Nanobody variants against a Hyphomonadaceae glyoxalase

One phenylalanine stands out on this target, a glyoxalase from Hyphomonadaceae. In the starting model, side chains from the nanobody's framework and all three of its binding loops (CDR1, CDR2 and CDR3) gather around that ring. Every structure here is predicted, and every binding outcome is inferred from those structures without any measurement.

Target sequence: MIGYQMVGTNDVHKAVEFYNQLMPVLGAKPAMKFGEHGQGYAFASGQLFAVNTPGNKEPATIGNGQMTAFKVDSPEIVAAAHAKALELGGTCEGEPGPRGEFGDFSYFRDLDGNKLAVFYMKG

Starting nanobody: EVQLVESGGGLVQPGRSLTLSCAASGFTSIGYMVGWYRQAPGKQRELVAAILGSDPTYADSVKGRFTISRDNAKNSIYLQMNSLRPEDTALYYCAALSLDTGEIYWGQGTQVTVSS

Here is the predicted structure of the unmutated complex.
Amino acid sequence: MIGYQMVGTNDVHKAVEFYNQLMPVLGAKPAMKFGEHGQGYAFASGQLFAVNTPGNKEPATIGNGQMTAFKVDSPEIVAAAHAKALELGGTCEGEPGPRGEFGDFSYFRDLDGNKLAVFYMKG
Amino acid sequence: EVQLVESGGGLVQPGRSLTLSCAASGFTSIGYMVGWYRQAPGKQRELVAAILGSDPTYADSVKGRFTISRDNAKNSIYLQMNSLRPEDTALYYCAALSLDTGEIYWGQGTQVTVSS
């Protein structure tokens, strides 16, 4: 089980503004503040997601080939998360909707270009 | 290129078992969700089973009778079908969903016929 996932940013204020509005759609609440360096968010199940500046004080970069996928409880959340991310200035990487009967998926990037996905599998 | 080749279909009597195999090639990572679909004559194609990591899901009509498994070392996907019924008669397709792009790749299918 992944306990926490972290993504980097070069503009903490904009990133926190983005994730403060996105993460509640995914069922997470602000949990920890890292001062001027970032913000953490907690899911009820105990896992954490965080956005922060790199600890080595170099600029954050996108890890090419990295993606964080959030499993959610309905197709409506898949669509709402994608719509919210785009409203906040994120970039579409895949429209929300079914992928066959595998489930509902949406893909987008945050303001720093970090790739995210939101998906629902009827289970 | 992702390619999926099913095998193991055939004619079987009701109540018997059959194992379908899918040989996958072109997978360069574990970044695929895999599954089995089926299409009976005159029906729409339907999901039978899917697996993400070690987390399987099943159609209600096959739950308790069918088991999906995946052997990543062999790039193989299996469907164990127990207690077969005539309504399980269909063309069975192996499918893979790219977790990265959402693109689905399909096999050509293997026929399963359950008849006295």

Residues are numbered sequentially along each chain, with no antibody scheme, which makes the phenylalanine target Phe102. The binder's Met33, Tyr37, Ala50, Ala95, Leu97 and Ile104 surround it, while the CDR3 backbone hydrogen-bonds to target Tyr107 and Lys115. Each round makes one substitution in the template, meaning the best design so far, and is judged against it.

Round 1 puts threonine in place of Leu97, a CDR3 residue that rests against target Arg99, Phe102 and Phe105. Predicted binding is reduced, and the leucine stays. The variant has no reliable docked arrangement, so its contacts are unknown, but a short, polar side chain probably covers the two rings poorly.

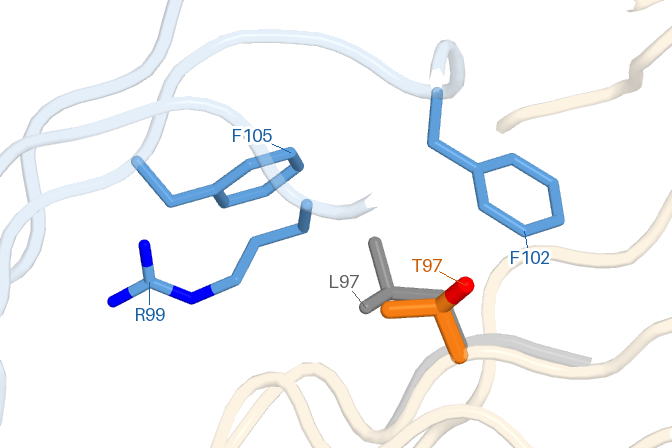
Threonine (orange) in place of Leu97 (gray), with the variant laid onto the earlier design's pose and target Arg99, Phe102 and Phe105 in blue. These views use one predicted model apiece and draw its polar contacts as dashes; some don't hold up in repeat predictions, and the text doesn't count them.

Round 2 tries tyrosine in place of Ile104, which lies in CDR3 against target Arg99 and Phe102. This is predicted to impair binding and is dropped. The modelled complex is uncertain, though a plausible explanation is that the larger ring fits badly where isoleucine sits.

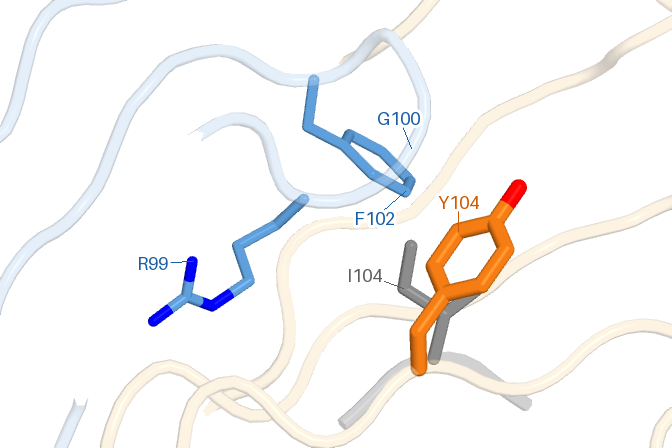
Tyrosine in place of Ile104, with target Arg99, Gly100 and Phe102.

In round 3, glutamate goes in place of Gly35, a CDR1 residue that only grazes target Phe102. Predicted binding falls, so glycine is retained. No dependable pose emerges. Glycine may be leaving room for the target's ring, and glutamate would bring both bulk and charge into that space.

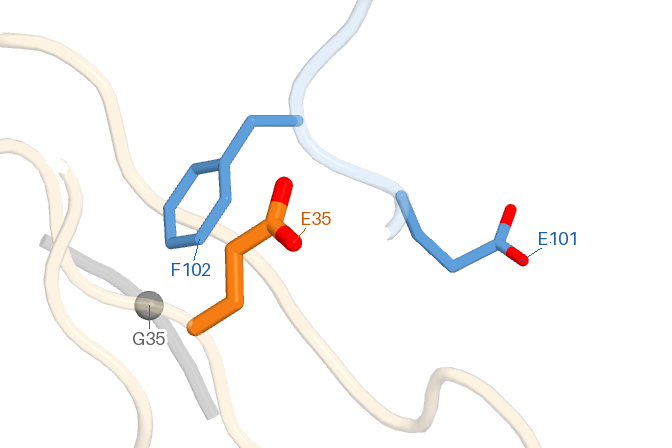
Glutamate in place of Gly35, near target Glu101 and Phe102.

Round 4 has lysine in place of the binder's Gly102, whose backbone in CDR3 hydrogen-bonds to target Tyr107. The substitution is predicted to impair binding and is set aside. The nanobody can no longer be placed with confidence. Glycine allows backbone angles that other residues find costly, and the loop may need that freedom.

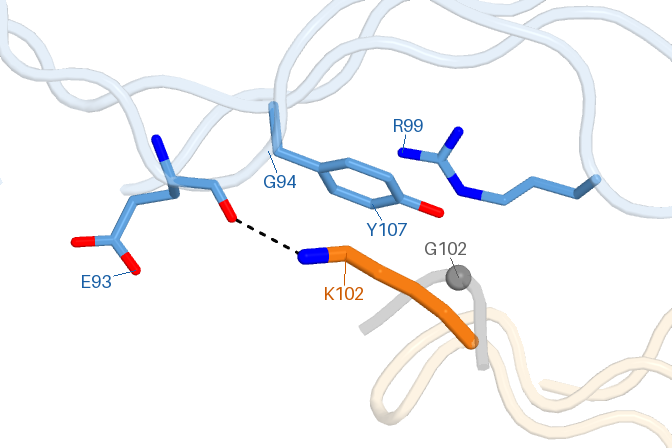
Lysine in place of binder Gly102, with target Glu93, Gly94, Arg99 and Tyr107.

Round 5 puts tryptophan in place of Leu97, again at the contact with target Arg99, Phe102 and Phe105. Predicted binding is reduced, leaving the template as it is. Without a trustworthy structure the reason is a guess, but the rigid double ring may be too large for the space.

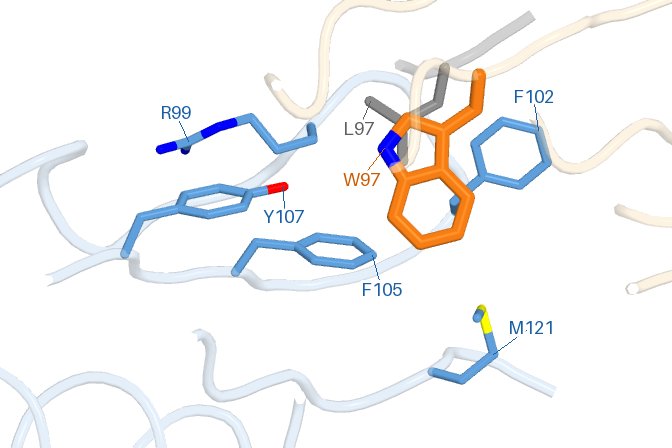
Tryptophan in place of Leu97, among target Arg99, Phe102, Phe105, Tyr107 and Met121.

Round 6 tests glutamate in place of Leu97, facing the same target arginine and phenylalanines. It is predicted to impair binding and is not kept. The pose is again unresolved. Although glutamate could in principle pair with target Arg99, burying a charge against two aromatic rings probably costs more than the pairing returns.

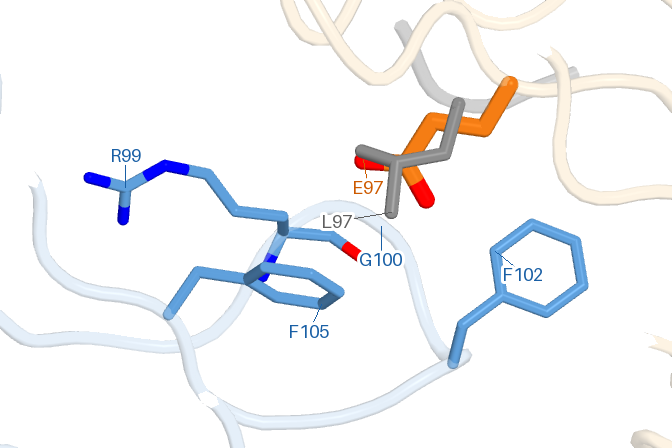
Glutamate in place of Leu97, with target Arg99, Gly100, Phe102 and Phe105.

Round 7 tries methionine in place of Leu97, alongside target Arg99, Phe102 and Phe105. Predicted binding is improved, and this variant becomes the template. Met97 touches the same residues, while the binder's Met33 loses its contact with target Phe105, so the contacts alone do not explain the gain. Methionine is hydrophobic like leucine but unbranched and more flexible, which may let it settle more closely against the rings.

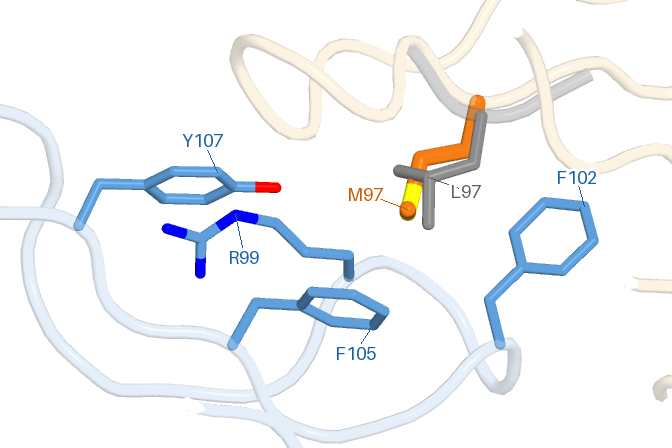
Methionine in place of Leu97, with target Arg99, Phe102, Phe105 and Tyr107.

Round 8 puts serine in place of Met97, which now covers target Arg99, Phe102 and Phe105. Predicted binding is greatly reduced, and methionine stays. The prediction gives no convincing complex. A small hydroxyl side chain would presumably leave much of this hydrophobic patch unfilled.

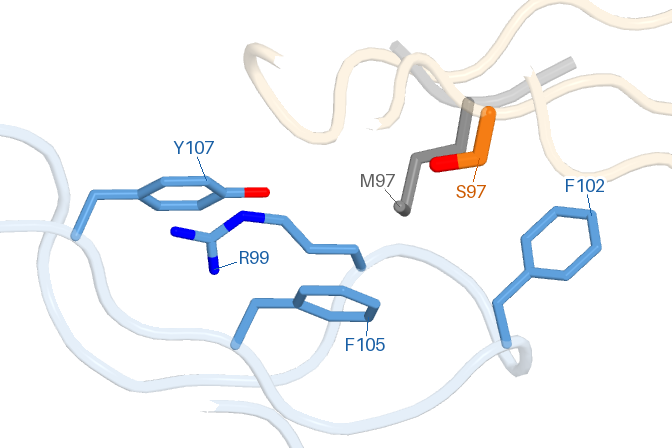
Serine in place of Met97, with target Arg99, Phe102, Phe105 and Tyr107.

In round 9, asparagine goes in place of Thr101, a CDR3 residue in glancing contact with target Arg99 and Tyr107. Predicted binding is essentially unchanged, so the template keeps threonine. Asparagine brushes the same residues just as lightly, suggesting that either small polar side chain will serve.

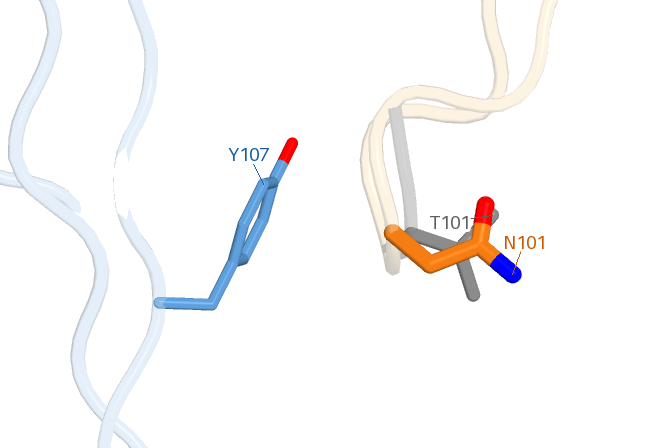
Asparagine in place of Thr101, beside target Tyr107.

Round 10 has phenylalanine in place of Met33, the CDR1 residue lying against target Phe102 and Met121. This is predicted to impair binding severely and is discarded. There is no reliable pose to inspect. Both side chains are hydrophobic, so shape is the likelier problem, since a rigid ring cannot bend around the target's side chains as methionine can.

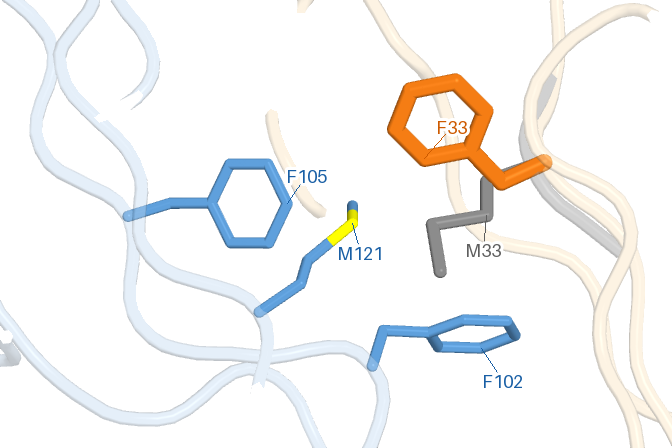
Phenylalanine in place of Met33, with target Phe102, Phe105 and Met121.

Round 11 puts arginine in place of Thr57, a CDR2 residue that just reaches target Lys122. The substitution is predicted to improve binding and is carried forward with Met97. Arg57 lies against target Met121 and hydrogen-bonds to the backbone of Gly123, at the end of the target chain. It also comes near the positive charge of target Lys71, but the contacts gained through its longer reach seem to outweigh any repulsion.

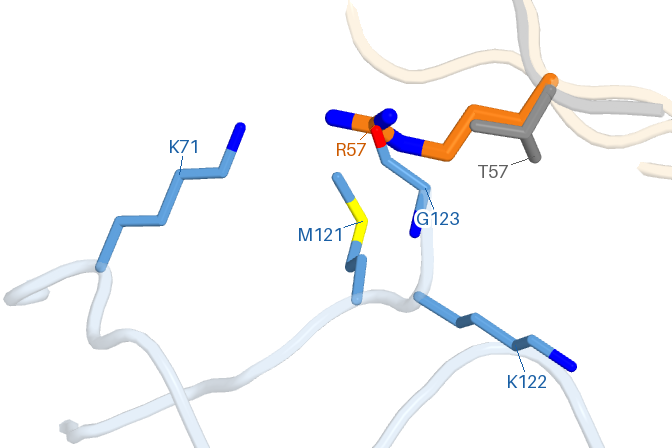
Arginine in place of Thr57, with target Lys71, Met121, Lys122 and Gly123.

Round 12 tries valine in place of Met97, the partner of target Arg99, Phe102 and Phe105. Predicted binding drops sharply, and Met97 is retained. The variant's placement is uncertain, but the result suggests that being hydrophobic is insufficient here. Valine is short and branches next to the backbone, so it probably cannot span the patch.

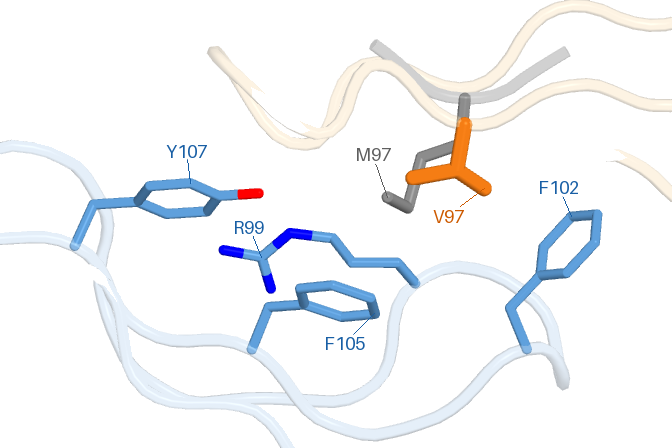
Valine in place of Met97, with target Arg99, Phe102, Phe105 and Tyr107.

In round 13, tyrosine goes in place of Asp100, a CDR3 residue that forms both a salt bridge and a backbone hydrogen bond with target Lys115. Predicted binding is improved, and Tyr100 joins the template. The salt bridge is gone, but the backbone bond survives and the tyrosine nestles against target Gly65, Met67 and Lys115. Surface salt bridges often contribute little because water competes for both charges, so the ring's broader packing may well be worth more.

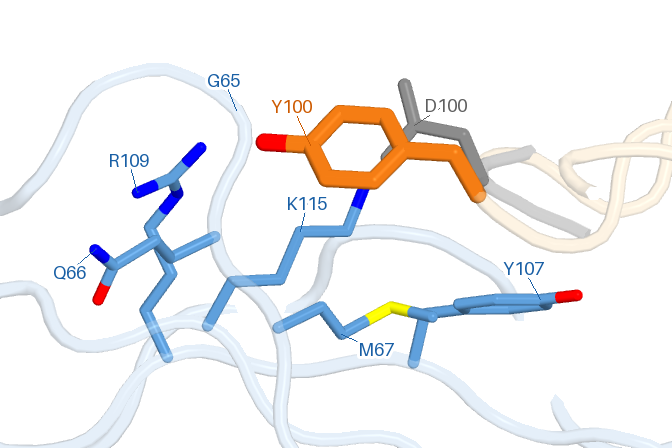
Tyrosine in place of Asp100, with target Gly65, Gln66, Met67, Tyr107, Arg109 and Lys115.

Round 14 tests arginine in place of Ser98, which sits in CDR3 and skims target Tyr107. Predicted binding stays about level, and serine remains. Arginine makes the same faint contact despite its length, so its side chain probably points away from the target.

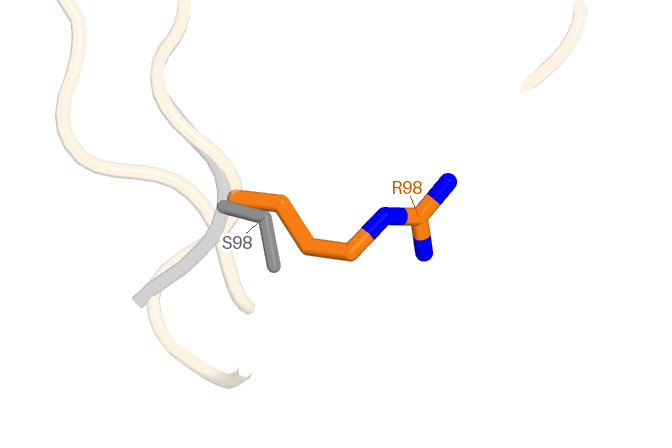
Arginine in place of Ser98, with no target residue close enough to be drawn.

Round 15 puts phenylalanine in place of Tyr32, a CDR1 residue with no consistent target contact. There is no appreciable change in predicted binding, and the template keeps tyrosine. Phenylalanine also stays clear of the target, so the missing hydroxyl appears to have little role at the interface.

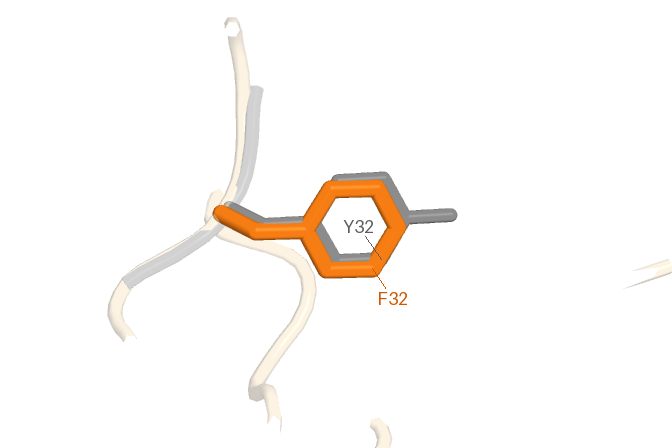
Phenylalanine in place of Tyr32, with no target residue near enough to show.

Round 16 has lysine in place of Tyr100, which leans on target Gly65, Met67 and Lys115 and bonds to that lysine through its backbone. This is predicted to impair binding, so tyrosine stays. Lys100 preserves the backbone bond but loses the packing, which supports the idea that the ring is the useful part. A positive charge near target Lys115 may add to the cost.

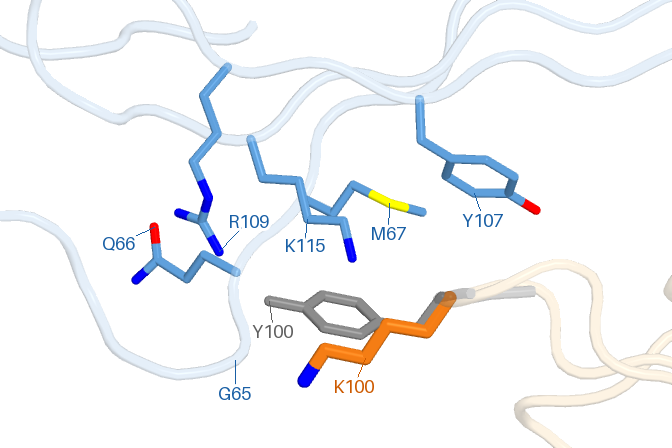
Lysine in place of Tyr100, with target Gly65, Gln66, Met67, Tyr107, Arg109 and Lys115.

Round 17 tries methionine in place of Val34, a CDR1 residue at the fringe of target Phe102. Predicted binding is much the same, and valine is kept. Methionine's contact is equally marginal. This position usually faces a nanobody's own core, which could explain why the interface hardly responds.

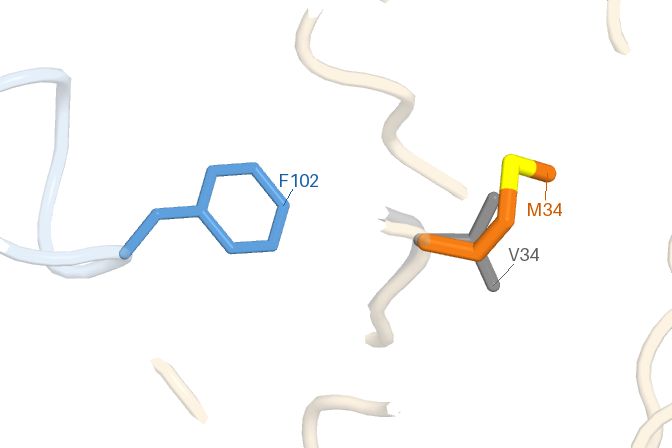
Methionine in place of Val34, near target Phe102.

In round 18, lysine goes in place of the binder's Leu99, whose backbone in CDR3 hydrogen-bonds to target Tyr107. Predicted binding is reduced, and leucine stays. That bond persists, but elsewhere binder Tyr37 loses its hydrogen bond to the backbone of target Phe102, and the backbone of binder Leu47 loses its bond to target Glu101. The lysine may shift how the whole nanobody sits, although its own contacts do not show why.

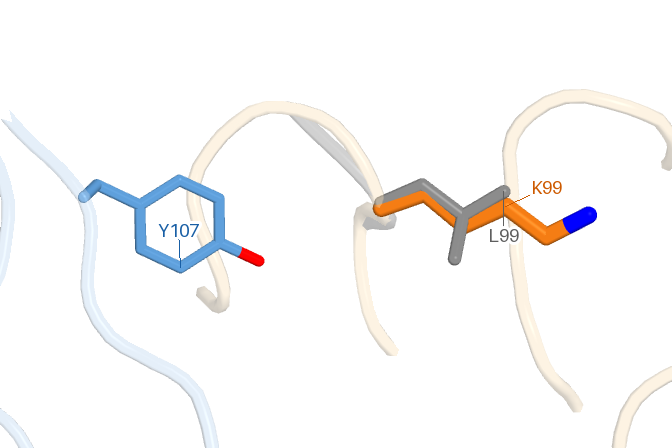
Lysine in place of binder Leu99, beside target Tyr107.

Round 19 puts leucine in place of Ile104, the CDR3 neighbor of target Arg99 and Phe102. Predicted binding is effectively unchanged, so isoleucine remains. Leucine touches the same pair. The backbone of binder Gly102 gains a hydrogen bond to target Arg99, while binder Arg57 loses one that it makes in the current template to the backbone of target Lys122. These shifts may offset each other, and the two equally sized side chains seem to fit about equally well.

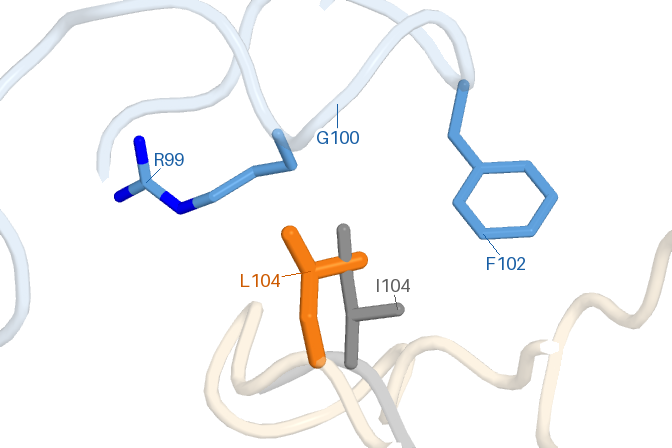
Leucine in place of Ile104, with target Arg99, Gly100 and Phe102.

The best design of the series has arginine in place of Thr57, methionine in place of Leu97 and tyrosine in place of Asp100. Its predicted binding is greatly improved over the start, and its interface is modelled with confidence.

Final nanobody: EVQLVESGGGLVQPGRSLTLSCAASGFTSIGYMVGWYRQAPGKQRELVAAILGSDPRYADSVKGRFTISRDNAKNSIYLQMNSLRPEDTALYYCAAMSLYTGEIYWGQGTQVTVSS

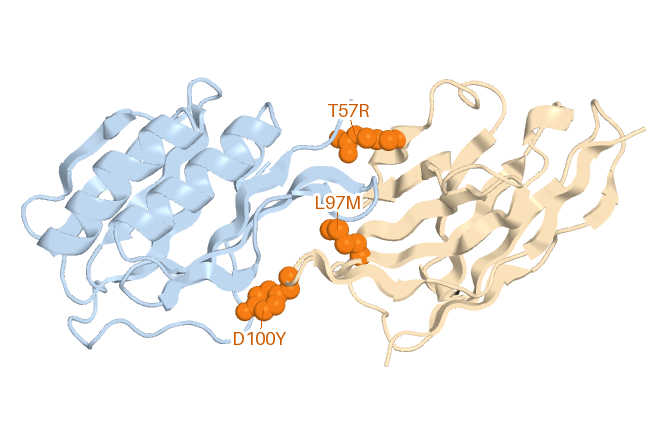
The whole final complex, with the target in pale blue, the binder in pale orange and the substituted Arg57, Met97 and Tyr100 side chains as orange spheres.

Against this target, the predictions favor a closely fitted hydrophobic pocket for Phe102, formed by the binder's Met33, Tyr37, Ala50, Ala95, Met97 and Ile104. Position 97 does best with flexible methionine, ahead of leucine, while the shorter, charged and much bulkier options all fare worse. Position 33 prefers methionine to phenylalanine, position 104 takes isoleucine or leucine over tyrosine, and position 35 is better as glycine than as glutamate. Framework residues Tyr37 and Leu47 add hydrogen bonds around target Glu101 and Phe102, though neither is varied here.

Around that pocket, the predictions favor a CDR3 whose backbone bonds to target Tyr107 and Lys115, with binder Leu99 and Gly102 preserved and a tyrosine at 100 to cover target Gly65, Met67 and Lys115. In CDR2, a long arginine at 57 reaches the backbone of the target's tail. The substitutions tried at binder positions 32, 34, 98 and 101 make little predicted difference. What the models suggest avoiding is a new aromatic ring or acidic group in the pocket, a short side chain at 97, and lysine at 99, 100 or 102.